Mutating a minibinder against S-adenosylmethionine decarboxylase

The starting design is a 63-residue minibinder that lays its first and third helices across a sheet of strands in its target, the S-adenosylmethionine decarboxylase proenzyme from Bacteria candidate phyla. All structures here are models, and the effects on binding are computed estimates that no experiment has tested.

Target sequence: MEQSTPIINHFVALIRLAGVDDWGNLASNLAESLIQKLNLTVIKSDSHNFSPHGETRVYLLSQSHLAIHTWPEDGVMHVDLVTCSEANLGQFEEGVRPDFLREKIIDLQARKV

Starting binder sequence: SSEELIRIVLERLAEIAYRKYEKTGNEKFKEIYESALREAEYFNGDPKVPKIIYIYTQELAEN

Predicted starting complex, target first:
């Protein structure tokens, strides 16, 4: 008997922001807020700084991941969540709009992959 | 390492693309699969990779 493949949901958001002073701190705070809100379990995490700009932060989850990419030069952040949880697009979209980020958001486009 | 985690992201993107190709027969998804695997194999810190991930996730999203 084949075990059924777990349901895997893939959500992405592209967020344009203004007035960000510390993109790394913002990205980590957003990731941790989203992890808490969606009750995700992180196995390990790390970040990669690109030259001359930008960072990718990856949180390895059980059979999935959360990755955040920043382009400070363009004022843009991309959130890439693959999850085995039963979260839906609306919960994801609300999760990427925490109060500390909301005042900085110029535009946010969330999609299910 | 951070590079290892980025390679994992690319490999999972490739898997997602392949499953979509299997379900739909859409050759674009097969191209994404092949490209994502190549990017994972050769990733060496090139800053183009986060943009490639963004573009592919957008192309894989249902309209």

Along the binder's first helix, Ser2 hydrogen bonds to the target's Asp46 and His48, Leu5 and Val9 share the target's Val58, and Arg12 lies against the target's Ser64 and His65. A binder loop carrying Phe43 and Pro47 meets the target's Phe50. The third helix then runs from the target's His69 and Trp71 to its Arg111 and Val113.

Each design below is compared with the baseline, the best design so far, which at first is the starting sequence. Mutations are always in the binder and come three at a time, so any explanation that singles one out is an inference.

The first design changes Ser2 to Asn, Leu60 to Ile and Glu62 to Arg. Ser2 holds the target's Asp46 and His48, while Leu60 only grazes the target's Val113 and Glu62 has no lasting partner. Predicted binding is sharply reduced, and the binder has no reliable placement on the target. The longer Asn may be unable to reproduce serine's close hydrogen bonding.

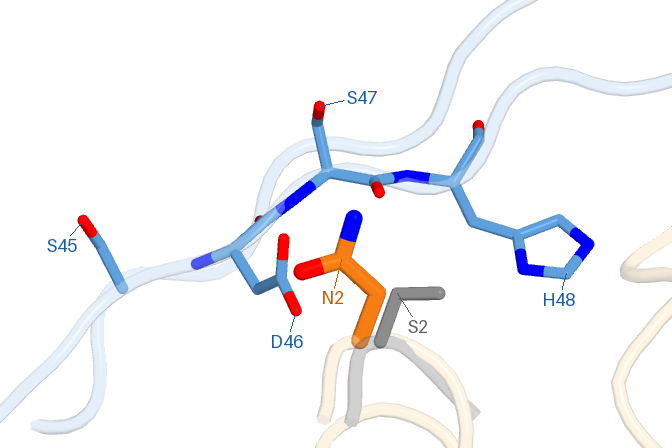
Ser2 to Asn, overlaid on the baseline pose near target Asp46 and His48, with the old side chain gray, the new one orange and target residues blue. These views use one predicted model apiece and draw its polar contacts as dashes; only those that persist from model to model count as bonds in the text.

Next come Leu5 to Asp, Arg12 to Leu and Lys51 to Arg. Leu5 rests on the target's Ser45, Asp46 and Val58, Arg12 hydrogen bonds to the backbone of the target's Ser64, and Lys51 brushes the target's Trp71. Predicted binding is greatly reduced, with no convincing complex. Asp5 would put a negative charge beside the target's Asp46 and strip hydrophobic cover from its Val58, both plausible costs.

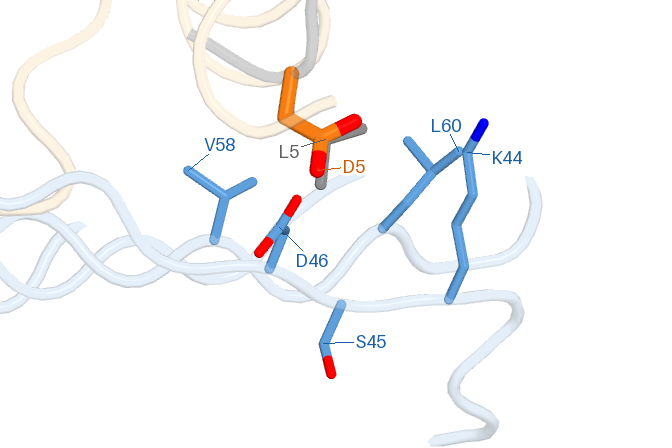
Leu5 to Asp, overlaid on the baseline pose near target Ser45, Asp46 and Val58.

Lys20 to Tyr, Leu60 to Ala and Ala61 to Leu all alter residues around the target's Val113, and Ala61 also touches the target's Arg111. The result is a large reduction in predicted binding. The binder's position becomes uncertain, perhaps because leucine crowds a spot where alanine's methyl group fits.

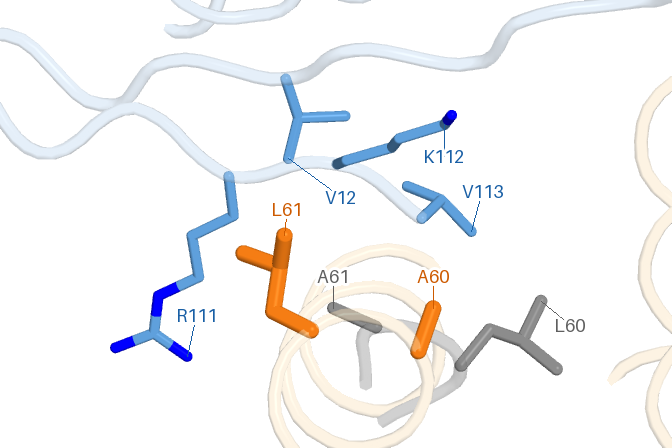
Ala61 to Leu and Leu60 to Ala, overlaid on the baseline pose near target Arg111 and Val113.

Another design combines Pro47 to Asn, Pro50 to Asn and Ala61 to Val. Both prolines lie against the target's Phe50, with Pro50 also reaching its His69 and Trp71, while Ala61 sits by the target's C-terminus. Predicted binding is strongly reduced, and no clear arrangement emerges. Proline rings stack well on aromatic faces and stiffen the backbone, and Asn probably replaces neither role.

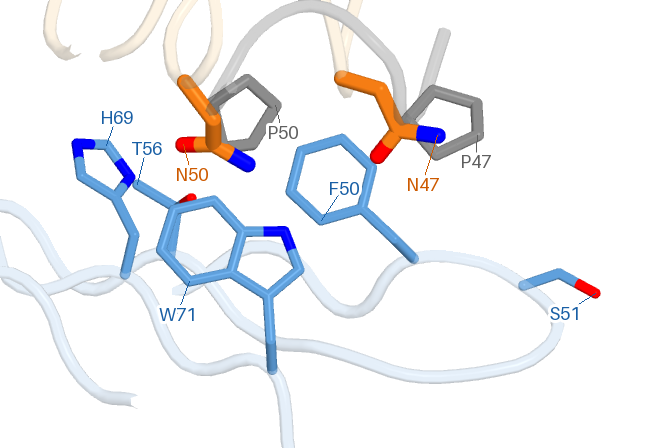
Pro50 to Asn and Pro47 to Asn, overlaid on the baseline pose near target Phe50, His69 and Trp71.

The next mutations are Glu3 to Ile, Lys51 to Arg and Glu62 to Asp. Glu3 leans on the target's His48, Lys51 skims the target's Trp71, and Glu62 makes no steady contact. Predicted binding is improved. Ile3 keeps the contact with His48, Arg51 still only skims Trp71, and Asp62 forms a salt bridge with the target's Arg111. That charge pair is the most visible explanation, though a nonpolar side chain against the histidine ring may also help. All three mutations enter the baseline.

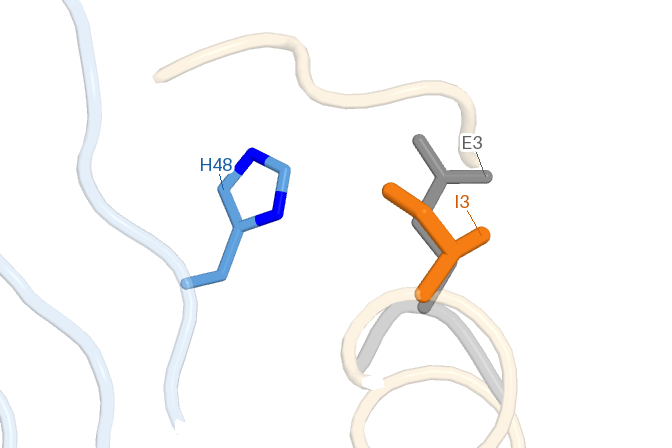
Glu3 to Ile beside target His48.

On this baseline, a design changes Ile3 to Met, Arg12 to Lys and Gln58 to Arg. Ile3 touches the target's His48, Arg12 now hydrogen bonds to the target backbone at Ser62 and Ser64, and Gln58 grazes the target's Val12 and Arg111. Predicted binding is heavily reduced, leaving no dependable contacts to inspect. Lysine may not span both backbone sites, and Arg58 could repel the target's Arg111.

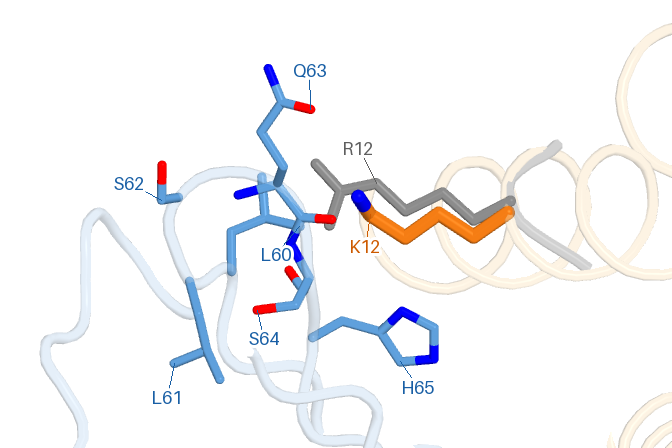
Arg12 to Lys, overlaid on the baseline pose near target Ser62, Ser64 and His65.

Ser2 to Arg, Arg12 to Tyr and Gln58 to Asp replace the hydrogen bond partners of the target's His48 and Ser64, along with a marginal contact at its Arg111. Here predicted binding is far reduced, and the binder finds no settled position. A bulky arginine may not fit where Ser2 approaches the target strand so closely.

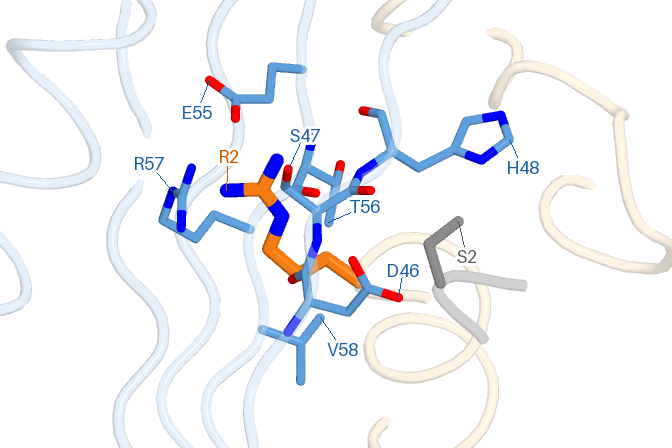
Ser2 to Arg, overlaid on the baseline pose near target Asp46, Ser47 and His48.

In the third helix, a design makes Arg51 to Gln, Ile53 to Arg and Leu60 to Glu. Ile53 sits against the target's His69, while the other two lightly touch its Trp71 and Val113. Predicted binding is markedly reduced, with no trustworthy pose. One likely cost is putting a long, charged side chain in place of a compact nonpolar contact at position 53.

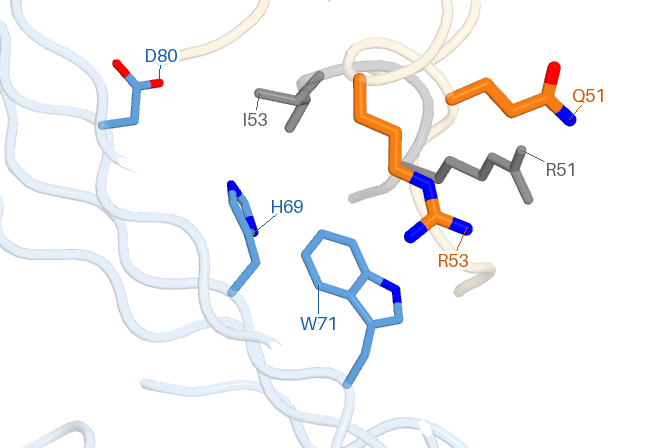
Ile53 to Arg and Arg51 to Gln, overlaid on the baseline pose near target His69, Trp71 and Asp80.

Then come Arg12 to Ala, Asp46 to Asn and Pro50 to Ala. Arg12 holds the target backbone around Ser64, the binder's Asp46 brushes the target's Phe50, and Pro50 nestles among the target's Phe50, His69 and Trp71. Predicted binding is reduced by a wide margin. The complex is poorly defined, possibly because the two alanines give up contact surface in separate patches at once.

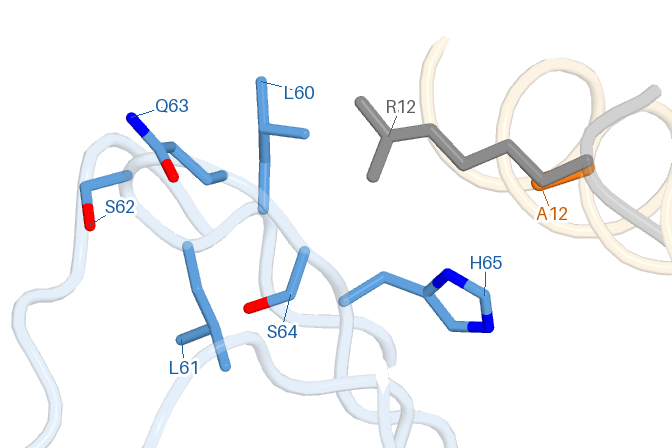
Arg12 to Ala near target Ser62, Gln63, Ser64 and His65.

The following design carries Arg12 to His, Glu15 to Met and Tyr54 to Ala. Arg12 bonds to the target backbone at Ser62 and Ser64, Glu15 has no steady partner, and Tyr54 covers the target's Leu14 and His78. This combination improves predicted binding. His12 rests on the target's Ser64 and His65 and hydrogen bonds to the latter, while Met15 makes no lasting contact. Ala54 retains only the His78 contact, and the binder's Thr57 gains a hydrogen bond to that same target residue. Histidine may suit its site better, and removing the tyrosine ring may let the third helix settle. All three mutations are carried into the baseline.

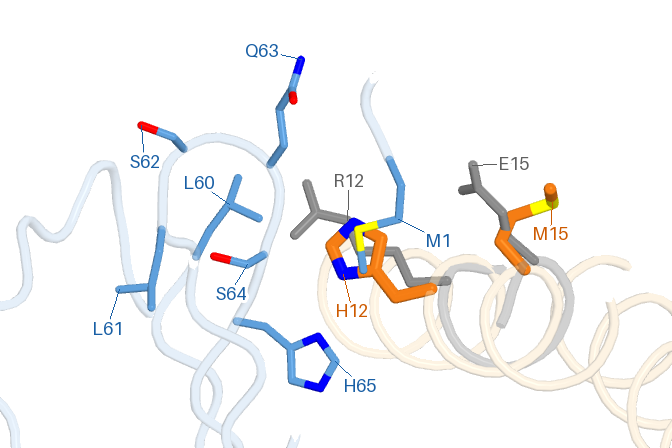
Arg12 to His and Glu15 to Met, with target Gln63, Ser64 and His65.

Ile3 to His, Phe43 to Trp and Gly45 to Lys come next. Ile3 touches the target's His48, Phe43 touches its Phe50, and Gly45 grazes both. Predicted binding is greatly reduced. None of the new residues makes steady contact, and the binder's Ser2 loses the target's Ser47 and His48. The binder's Lys48 and Arg51 now reach the target's Phe50, and Leu13 meets the target's His65, apparently without compensating. Larger side chains may distort the loop.

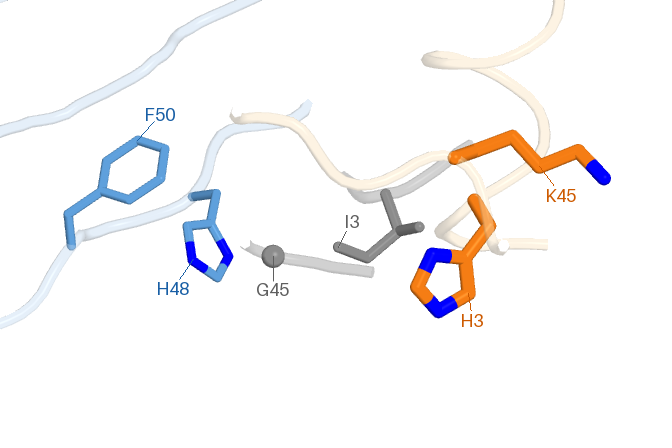
Ile3 to His and Gly45 to Lys, with target His48 and Phe50.

Another design has Leu5 to His, His12 to Leu and Ala61 to Leu. Leu5 spans the target's Lys44 to Asp46 and Val58, His12 bonds to the target's His65, and Ala61 touches its Arg111 and Val113. A steep reduction in predicted binding follows, with no credible placement. Leucine's side chain cannot replace the His12 hydrogen bond, and a polar ring probably fits position 5 poorly.

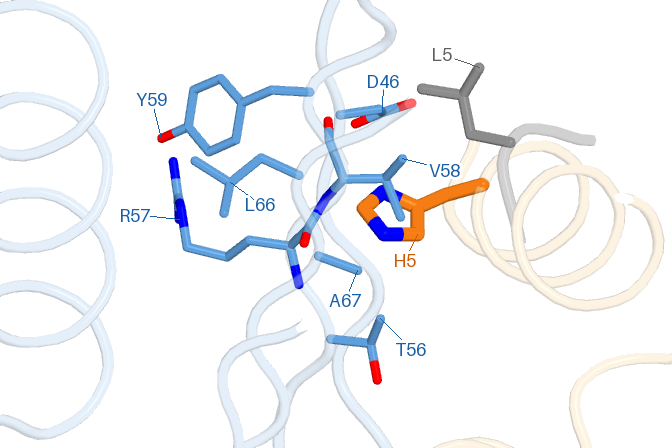
Leu5 to His, overlaid on the baseline pose near target Asp46 and Val58.

The next set is Val9 to Asn, Arg19 to Leu and Asp62 to Ser. Val9 lies on the target's Val58 and His65, Arg19 has no regular contact, and Asp62 pairs with the target's Arg111. Predicted binding is sharply reduced, and the pose is unresolved. Burying a polar amide at position 9 while giving up a salt bridge could account for it.

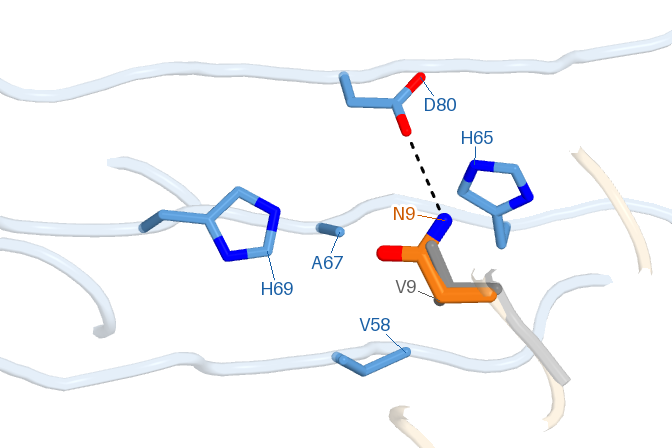
Val9 to Asn near target Val58, His65 and Ala67.

A further design makes Leu5 to Val, Ile16 to Met and Arg51 to Asn. Leu5 covers the target's Val58, and Ile16 touches its His10 and Val82. In the current baseline, Arg51 lies on the target's Trp71 and forms a salt bridge with its Asp74. Predicted binding is strongly reduced, with no well-defined complex. Valine may be too short for leucine's site, and neutral Asn cannot keep the charge pair.

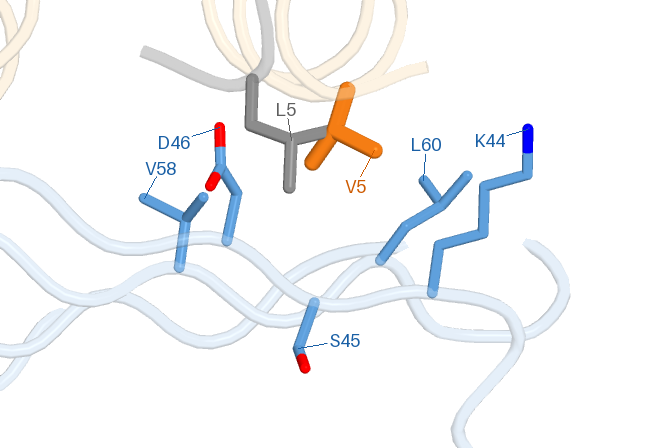
Leu5 to Val near target Lys44, Ser45, Asp46 and Val58.

Leu5 to Ile, Val9 to Ile and Thr57 to Tyr change both residues on the target's Val58, plus the threonine that touches its Val12 and bonds to its His78. Predicted binding is much reduced, and the binder shifts. Both isoleucines still reach Val58, but Tyr57 moves to the target's His10 and Val113, and Ser2 lets go of the target's Ser47 and His48. New contacts, such as the binder's Ile8 on the target's Leu60, do not make up the difference. Shape seems to matter here as well as hydrophobicity.

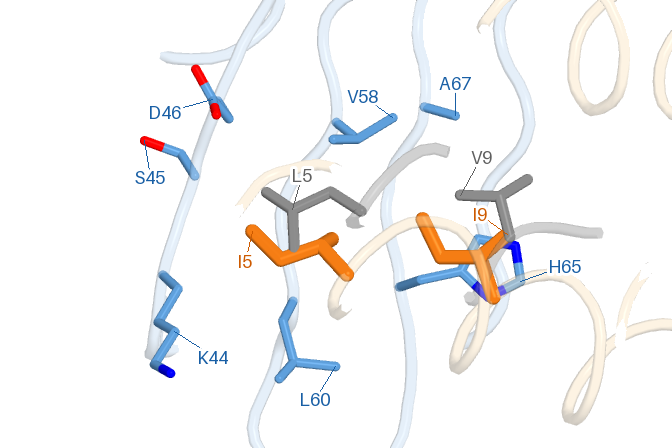
Leu5 to Ile and Val9 to Ile near target Lys44, Ser45, Val58 and His65.

Next are Arg51 to Ile, Thr57 to Asn and Ala61 to Tyr. The old residues touch, in turn, the target's Trp71 and Asp74, its Val12 and His78, and its Arg111 and Val113. Predicted binding is reduced, though less severely than in the previous design. Asn57 hydrogen bonds to the target's His10 and Asp80, Ile51 keeps Trp71, and Tyr61 keeps Arg111. However, the salt bridges from binder positions 51 and 62 disappear, as does Lys20's contact with the target's Val113. Those losses may outweigh the new hydrogen bonds.

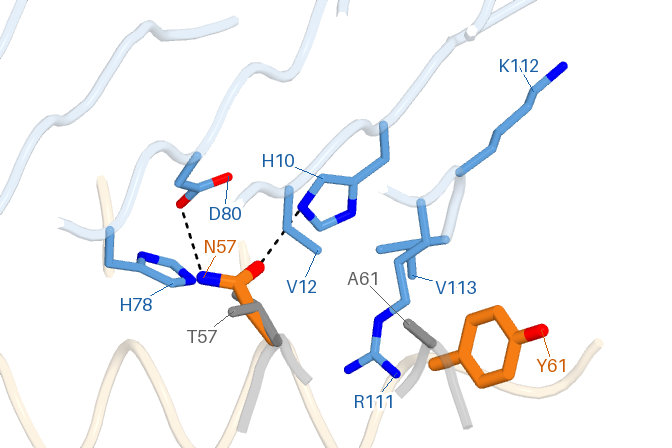
Thr57 to Asn and Ala61 to Tyr near target His10, His78, Asp80 and Arg111.

Val9 to Leu, Phe43 to Ser and Arg51 to Phe alter contacts with the target's Val58 and His65, its Phe50, and its Trp71 and Asp74, respectively. The reduction in predicted binding is large, and the binder cannot be placed with confidence. Leucine may crowd position 9, while the other mutations remove an aromatic contact and a paired charge.

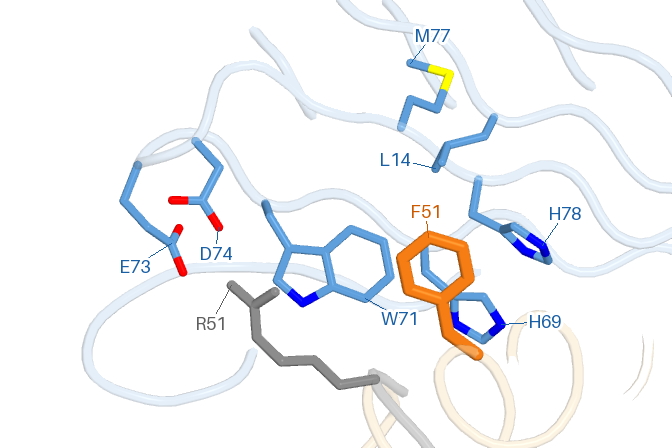
Arg51 to Phe, overlaid on the baseline pose near target Trp71, Glu73 and Asp74.

Another design combines Leu5 to Asn, Pro50 to Leu and Arg51 to Leu. Leu5 sits by the target's Asp46 and Val58, Pro50 by its Phe50 and His69, and Arg51 by its Trp71 and Asp74. Predicted binding is greatly reduced, and the binder moves. Asn5 ends up against the target's Leu60, Leu50 keeps only His69, and Leu51 keeps only Trp71. Ser2 also loses its hydrogen bond to the target's His48, suggesting that the replaced residues help hold the helices in register.

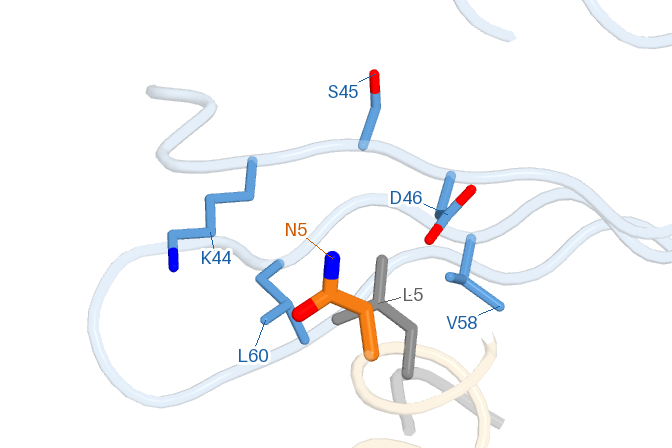
Leu5 to Asn near target Asp46, Val58 and Leu60.

The best design overall carries Glu3 to Ile, Arg12 to His, Glu15 to Met, Lys51 to Arg, Tyr54 to Ala and Glu62 to Asp. Its predicted binding is greatly improved over the start, and its interface is modeled with confidence.

Final binder sequence: SSIELIRIVLEHLAMIAYRKYEKTGNEKFKEIYESALREAEYFNGDPKVPRIIAIYTQELADN

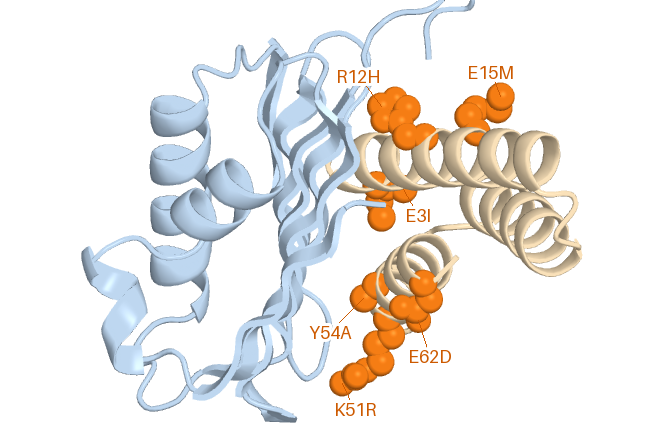
The whole final complex, with the target pale blue, the binder pale orange and side chains that differ from the start as orange spheres.

Against this target, the predictions favor a closely fitted first helix: a small hydrogen-bonding Ser2 at the target's Asp46 and His48, nonpolar Ile3 and Ile6 beside that histidine, Leu5 and Val9 over the target's Val58, and His12 bonded to its His65. They favor rings, the binder's Phe43, Pro47 and Pro50, around the target's Phe50. Along the third helix they favor compact side chains facing the sheet (Ile53, Ala54, Thr57 and Ala61), flanked by Arg51 and Asp62 to pair with the target's Asp74 and Arg111.

Because the mutations come in groups, each of these preferences is tentative. The predictions argue against polar residues at binder positions 5 and 9, where even similar hydrophobic replacements appear only in poorer designs. They also disfavor extra bulk at positions 2, 57 and 61, replacing Pro50, and giving up either salt bridge.